# A nanobody against a spirochaete nucleotidyltransferase domain

The surface under study is a mostly helical patch, bordered by strand and loop residues, on a polymerase beta nucleotidyltransferase domain-containing protein from unclassified Spirochaetota. All structures and binding effects here come from evaluating computer-built interfaces, not from measurement.

Target: MRNKQFIKDIKHELEEEFGDLIYRVTLFGSRVARSAHNDSDYDVLIVLRKIIGWRAKDKIFDAIALLNIKYDCIIDAHIVAEPELLMLKGKQPYIQAALKTGVTA

Starting nanobody: QVQLQESGGGLVQPGGSLRLSCAASGSISSFDALGWYRQPPGKQREWVATISSSGRTKYADSVKGRFAISRDNAKNTVYLQMNDLKPEDTAVYYCNAASRRQVSWGQGTQVTVSS

Predicted structure:
Amino acid sequence: MRNKQFIKDIKHELEEEFGDLIYRVTLFGSRVARSAHNDSDYDVLIVLRKIIGWRAKDKIFDAIALLNIKYDCIIDAHIVAEPELLMLKGKQPYIQAALKTGVTA
Amino acid sequence: QVQLQESGGGLVQPGGSLRLSCAASGSISSFDALGWYRQPPGKQREWVATISSSGRTKYADSVKGRFAISRDNAKNTVYLQMNDLKPEDTAVYYCNAASRRQVSWGQGTQVTVSS
């Protein structure tokens, strides 16, 4: 429950700035597999509706930095576009595992 | 590691202004974001404001329009300009700084808003 609410809040924050560009936001890694009591980073996969350039990606990472302060946490963000899910980048094991077993908002 | 030290707190009347400073022992440009929190008497620490390395800011609803966060990379200092202060703004104010792997906190400075 806490993981689902956290990831919903993160998605909402990103949608406020980037609108429809944000398709899915998925929490994965040690936070999903283990107790949230650990001090581990929040591994977050951000799926965008389209491929974007590096300047647009920088704006997303900048927004993540603001969220790290606001939520007093460390978000390790991984960005992929929906079209890339069918390409080599999207077929990486950690992305496939996140999509299969992660907590999505 | 980088140490943070707040200053500029004190006693002020309602409606008054204060500017808090947070001096860093090293470069603040190495952090992705810097921020201010406060802890009111008997309450949990609460987020106040954040500024990113690119200068983008966010504020808690309770301080929007009254507080302004800023940074001066050359002086390795983060500021919080607090205007139109209210008794409920009374708190110990902390600055913090976050990079990808590290969060650093200051020692705090007391702000008291009272008649």

Numbering runs sequentially along each chain, without an antibody scheme. Every substitution is in the binder and is made on the template, the best design so far. The first template is the starting nanobody, which has no reliable modelled pose.

## CDR1, CDR2 and the base of CDR3

For predicted binding, glycine 35 to leucine in CDR1 is detrimental. Neither version docks convincingly, so contacts offer no explanation.

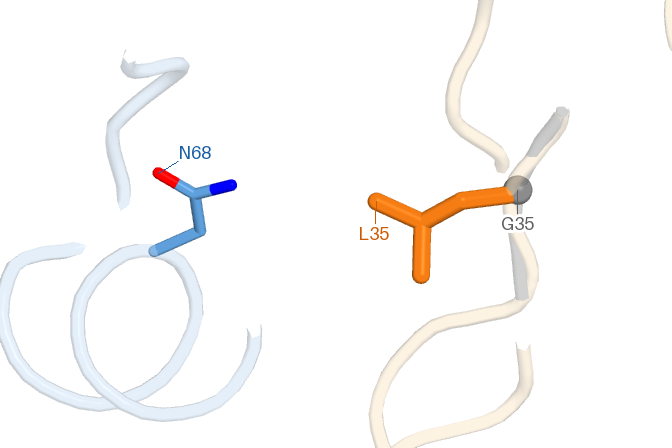
Glycine 35 to leucine near target Asn68, with the old binder overlaid on the new pose, the old side chain gray, the new orange and the target blue. Dashes in these pictures mark polar contacts in a single prediction; the description keeps to bonds found in a majority of the models.

With serine 53 to asparagine in CDR2 and alanine 98 to leucine in CDR3, predicted binding is much stronger. A credible pose appears: Leu98 rests against the target's helical Ala65, Asn68 and Ile69, while Asn53 only grazes target Asp62. Leucine suits this largely nonpolar patch, though neither substitution is tested alone. This design becomes the template.

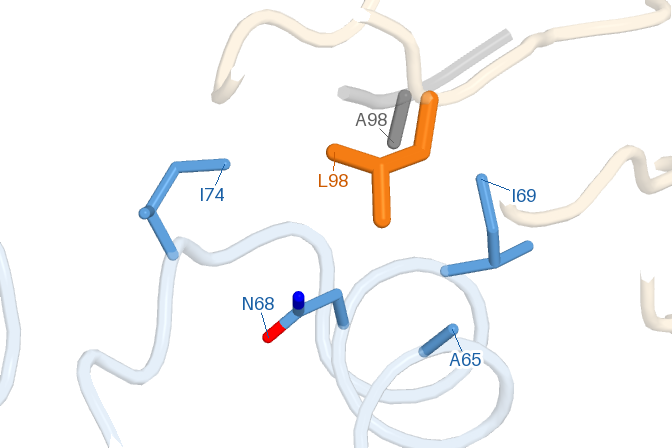
Alanine 98 to leucine, with target Ala65, Asn68, Ile69 and Ile74.

According to the model, threonine 50 to phenylalanine with serine 52 to tryptophan greatly decreases binding. In the template, Thr50 lies against target Leu66 and Ile69, and Ser52 hydrogen-bonds to target Asp62 and touches Leu66. No dependable pose remains, perhaps because the rings crowd the helix.

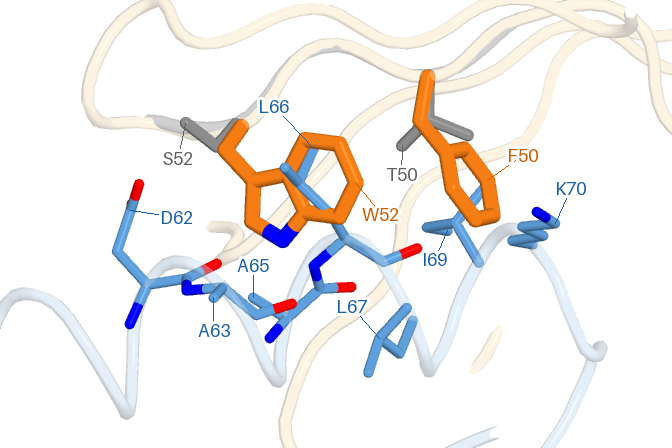
Threonine 50 to phenylalanine and serine 52 to tryptophan, overlaid on the earlier pose by target Asp62, Leu66 and Ile69.

My guess is that asparagine 96 to tyrosine with leucine 98 to isoleucine sharply weakens binding. Both original CDR3 residues meet target Ile69, and the variant cannot be placed reliably. Added bulk or altered branching could spoil that fit.

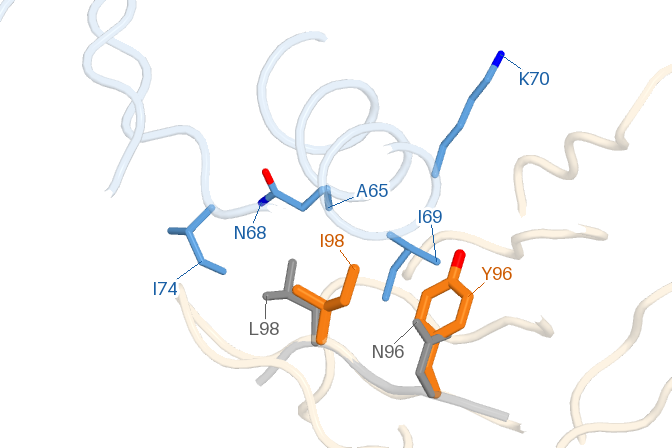
Asparagine 96 to tyrosine and leucine 98 to isoleucine, overlaid on the earlier pose by target Ala65, Asn68 and Ile69.

Relative to the template, serine 52 to tyrosine with lysine 58 to asparagine makes the predicted interaction far weaker. The pose becomes uncertain, and the pair removes both the hydroxyl that meets target Asp62 and the charge that pairs with target Glu13.

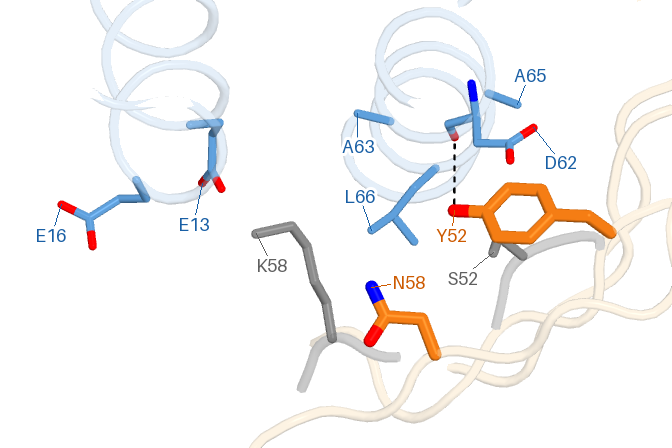
Serine 52 to tyrosine and lysine 58 to asparagine, with target Glu13, Asp62 and Leu66.

For modelled binding, leucine 34 to methionine with glycine 35 to tryptophan is very detrimental. The original residues only brush target Ile69, yet the defined pose disappears. Position 35 may lack room for a large side chain.

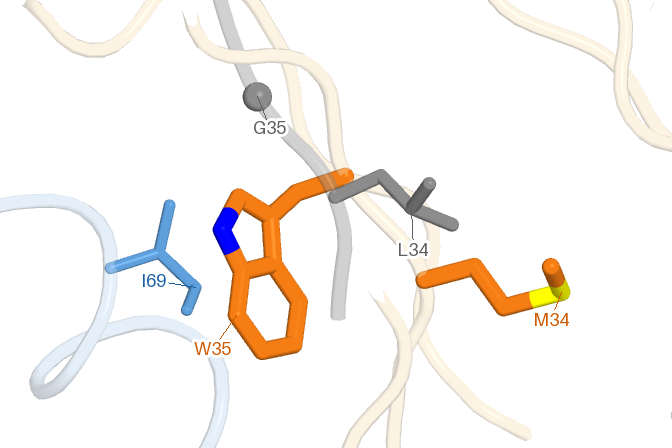
Leucine 34 to methionine and glycine 35 to tryptophan, with target Ile69.

With asparagine 96 to arginine and alanine 97 to isoleucine, predicted binding is weaker. Arg96 trades contact with target Ile69 for a salt bridge to target Asp72, while position 97 still only skims Ile69. Binder Arg56, Leu98 and Arg101 lose contacts with target Glu17, Ala65 and Asp41, respectively, which may outweigh the new charge pair.

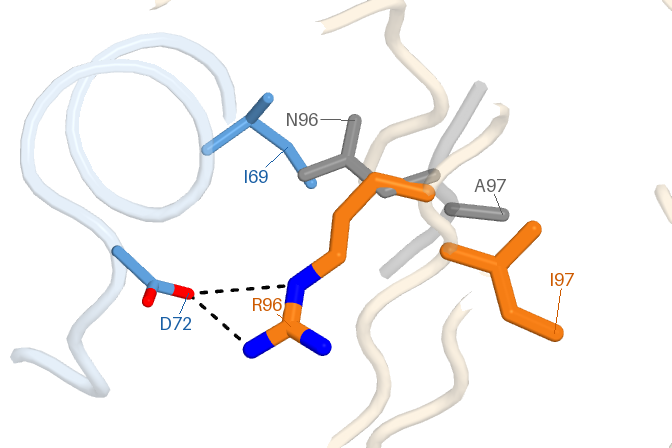
Asparagine 96 to arginine and alanine 97 to isoleucine, with target Ile69 and Asp72.

In the model, aspartate 32 to phenylalanine with asparagine 96 to methionine greatly decreases binding. Binder Asp32 hardly reaches target Ala65, whereas Asn96 sits against target Ile69. Their greasier replacements yield no trustworthy pose, and either could be responsible.

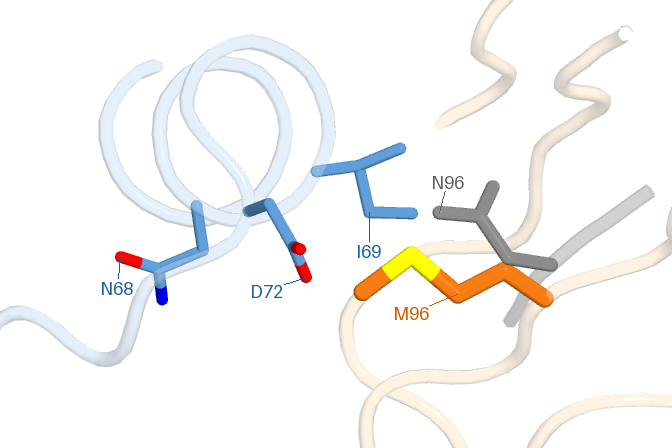
Asparagine 96 to methionine, with target Asn68, Ile69 and Asp72.

## CDR2 and its neighbours along the helix

I expect that threonine 50 to isoleucine with arginine 56 to asparagine weakens binding. Position 50 keeps its partners. Binder Arg56 forms salt bridges with target Glu17 and Asp62 and a hydrogen bond to the target's Lys59 backbone; Asn56 manages only a hydrogen bond to Glu17 and packing on target Leu66. Lost charge may matter more than the packing gained by binder Ala33 and Trp105.

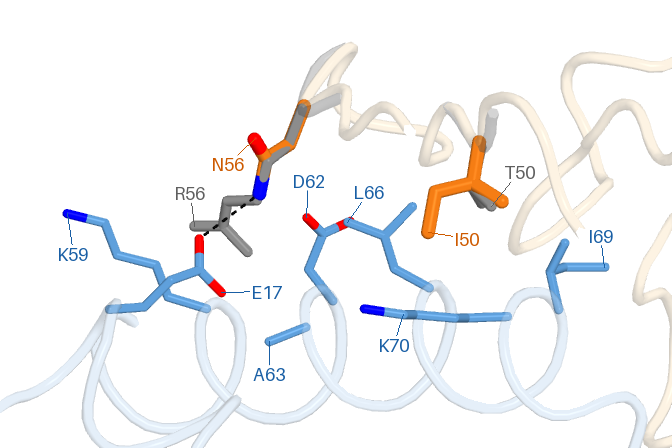
Threonine 50 to isoleucine and arginine 56 to asparagine, with target Glu17, Lys59, Asp62 and Leu66.

Against the template, leucine 34 to proline with serine 54 to alanine makes the predicted interaction weaker. Ala54 still hydrogen-bonds to target Asp62, through its backbone, and binder Lys58 gains a salt bridge to target Glu17. However, Pro34 makes no lasting contact, and binder Leu98 leaves target Ala65 and Ile69, a plausible cost.

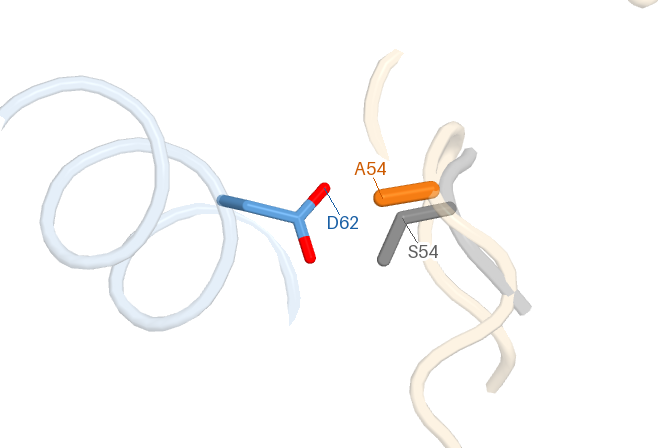
Serine 54 to alanine, with target Asp62.

For predicted binding, arginine 56 to lysine is about neutral. Lysine keeps the target Glu17 salt bridge and Leu66 packing but drops the links to Asp62 and Lys59, suggesting those are dispensable. The template retains arginine.

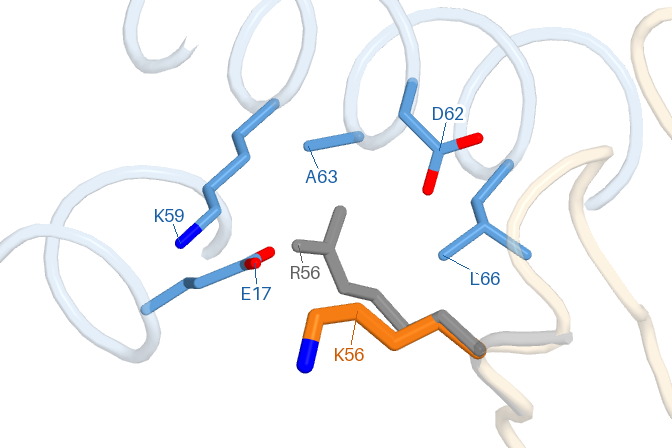
Arginine 56 to lysine, with target Glu17, Lys59, Asp62 and Leu66.

With threonine 50 to valine in place, modelled binding is stronger. Both residues contact target Leu66 and Ile69. Valine swaps a hydroxyl for a methyl at nearly the same size, which probably suits these nonpolar neighbours. Val50 joins the template.

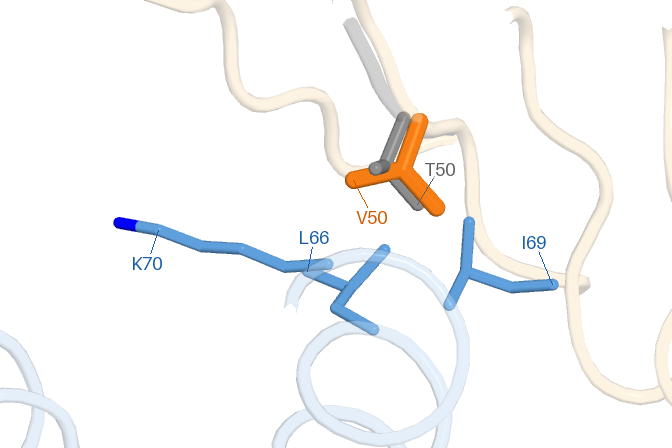
Threonine 50 to valine, with target Leu66, Ile69 and Lys70.

According to the model, valine 50 to isoleucine with isoleucine 51 to serine greatly decreases binding. Ile50 additionally reaches target Lys70, position 51 stays marginal, and several contacts appear elsewhere, although binder Arg101 leaves target Ile74. The contacts do not explain so large a drop; Ile51 may support the nanobody's own fold.

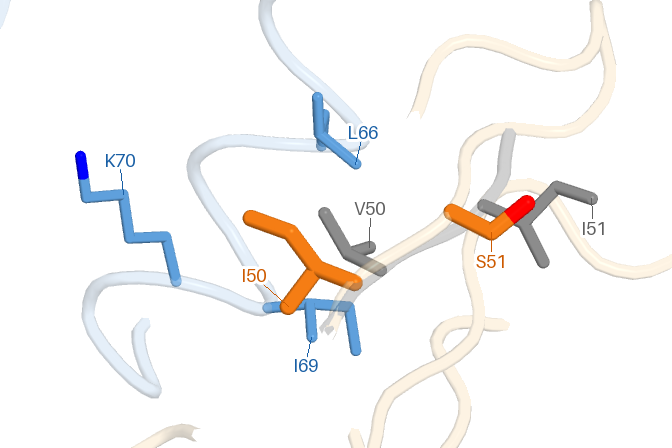
Valine 50 to isoleucine and isoleucine 51 to serine, with target Leu66, Ile69 and Lys70.

My expectation is that glycine 35 to tyrosine with alanine 97 to methionine severely weakens binding. Both small residues sit at the edge of target Ile69, and enlarging them leaves no credible pose, possibly through crowding.

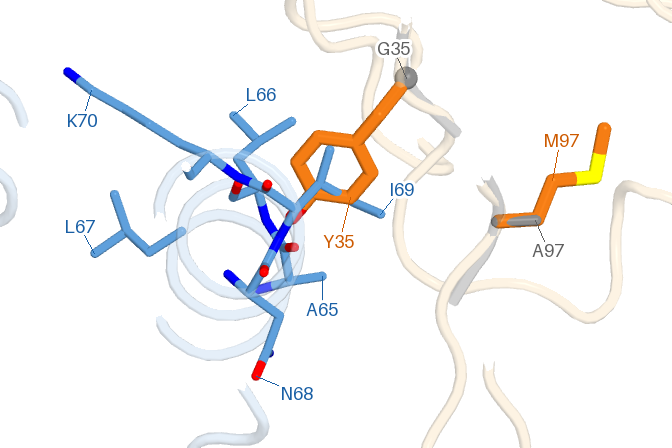
Glycine 35 to tyrosine and alanine 97 to methionine, overlaid on the earlier pose by target Leu66, Asn68 and Ile69.

## The charged residues around Leu66 on the target

Relative to the template, serine 54 to glycine with lysine 58 to aspartate makes the predicted interaction stronger. Gly54 holds target Asp62 through its backbone. Position 58 still touches target Leu66 but switches its salt bridge from target Glu13 to Lys70, despite likely repulsion from Glu13. Binder Arg56 gains target Ala63, while binder Tyr37 and Ser52 lose contacts with Lys70 and Leu66. The credit cannot be divided, and both substitutions enter the template.

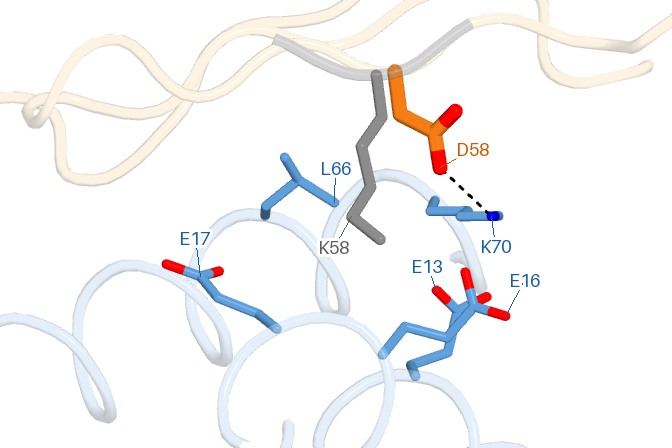
Lysine 58 to aspartate, with target Glu13, Glu17, Leu66 and Lys70.

For computed binding, leucine 34 to tyrosine with arginine 56 to tyrosine is detrimental. Position 34 stays peripheral. Tyr56 only brushes target Glu17 and Asp62, where arginine forms salt bridges, and binder Asp58 leaves target Leu66. Gains by binder Tyr37, Ser52 and Asn53 apparently do not compensate.

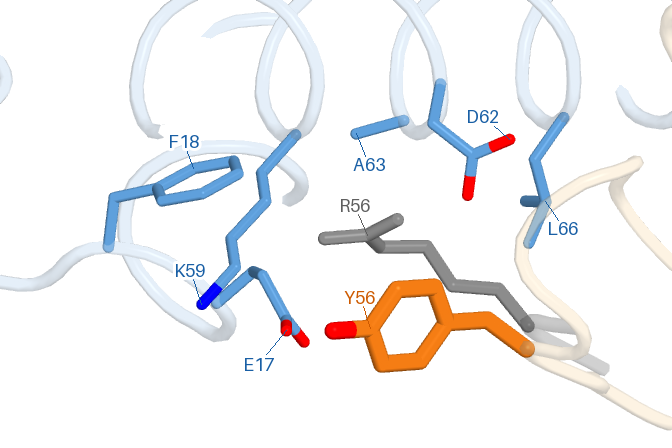
Arginine 56 to tyrosine, with target Glu17, Lys59, Asp62 and Leu66.

With arginine 56 to proline and arginine 101 to tyrosine, predicted binding is far weaker. Besides the salt bridges at 56, this removes the one from binder Arg101 to target Asp76, on a strand beside Ile74. No reliable pose survives, consistent with these acidic sites favoring positive partners.

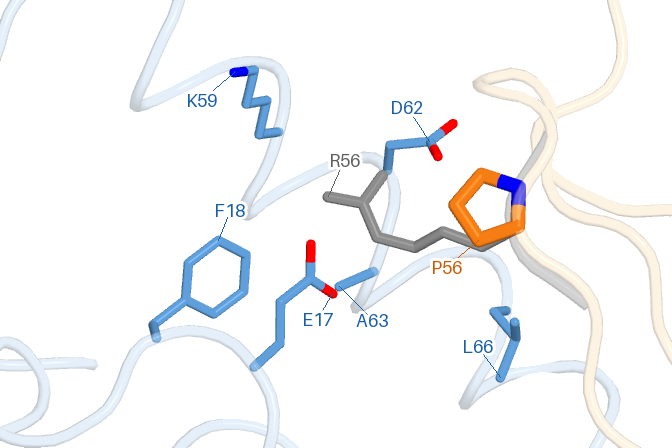
Arginine 56 to proline, overlaid on the earlier pose by target Glu17, Lys59 and Asp62.

In the model, leucine 34 to arginine with valine 50 to isoleucine sharply decreases binding. The binder no longer settles over target Leu66 and Ile69. Arg34 may disturb the fold, or Ile50 may be too large; isoleucine is never tested alone there.

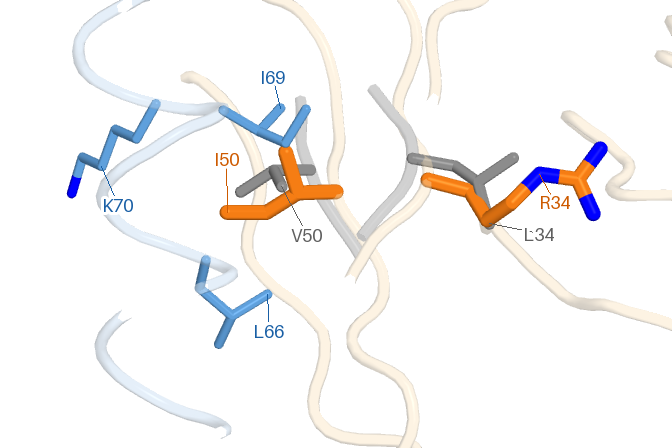
Leucine 34 to arginine and valine 50 to isoleucine, with target Leu66, Ile69 and Lys70.

My prediction is that aspartate 58 to tyrosine greatly weakens binding. Tyrosine keeps contact with target Leu66 and hydrogen-bonds to target Glu17, but forfeits the Lys70 salt bridge. Binder Tyr37 and Ser52 regain contacts, while Arg56 loses target Ala63. Since lysine and aspartate each find an opposite charge, this position may prefer a charged residue.

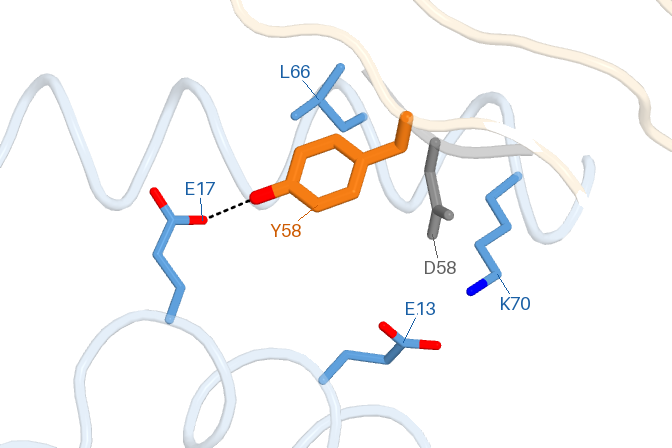
Aspartate 58 to tyrosine, with target Glu13, Glu17, Leu66 and Lys70.

## The whole interface

The best design carries Val50, Asn53, Gly54, Asp58 and Leu98. It has a confidently modelled interface and is predicted to bind far better than the start.

Final nanobody: QVQLQESGGGLVQPGGSLRLSCAASGSISSFDALGWYRQPPGKQREWVAVISNGGRTDYADSVKGRFAISRDNAKNTVYLQMNDLKPEDTAVYYCNALSRRQVSWGQGTQVTVSS

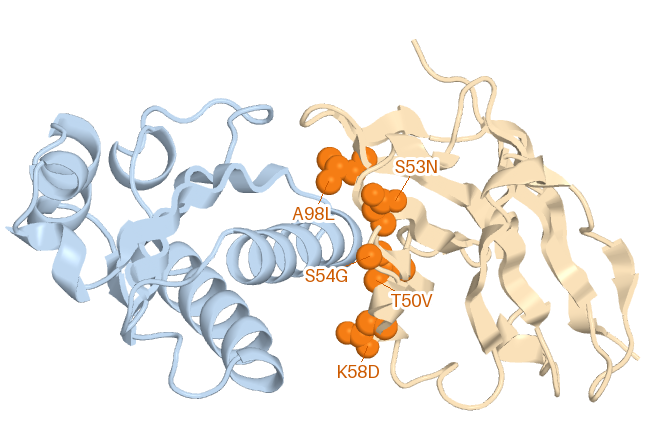
The final complex, with the target pale blue, the binder pale orange and side chains differing from the start as orange spheres.

The predictions favor a close nonpolar fit over the target's Ala65, Leu66 and Ile69, supplied by binder Val50 and Leu98, with Ala33 and Asn96 alongside. Small binder residues, Ser52 and Gly54, hydrogen-bond to target Asp62. From the framework, Trp47 rests on target Lys70, and Tyr37 hydrogen-bonds to the target backbone at Ile69 and Asp72.

Around that centre, they favor complementary charges: arginine or lysine at binder position 56 for target Glu17, aspartate at 58 for target Lys70, and arginine at 101 for target Asp76.

They disfavor tyrosine at 58 and leucine at 35. Mostly from paired substitutions, and so less certainly, they also argue against losing the charge at 56, replacing Leu34, or adding bulk at 50, 52, 96 and 97.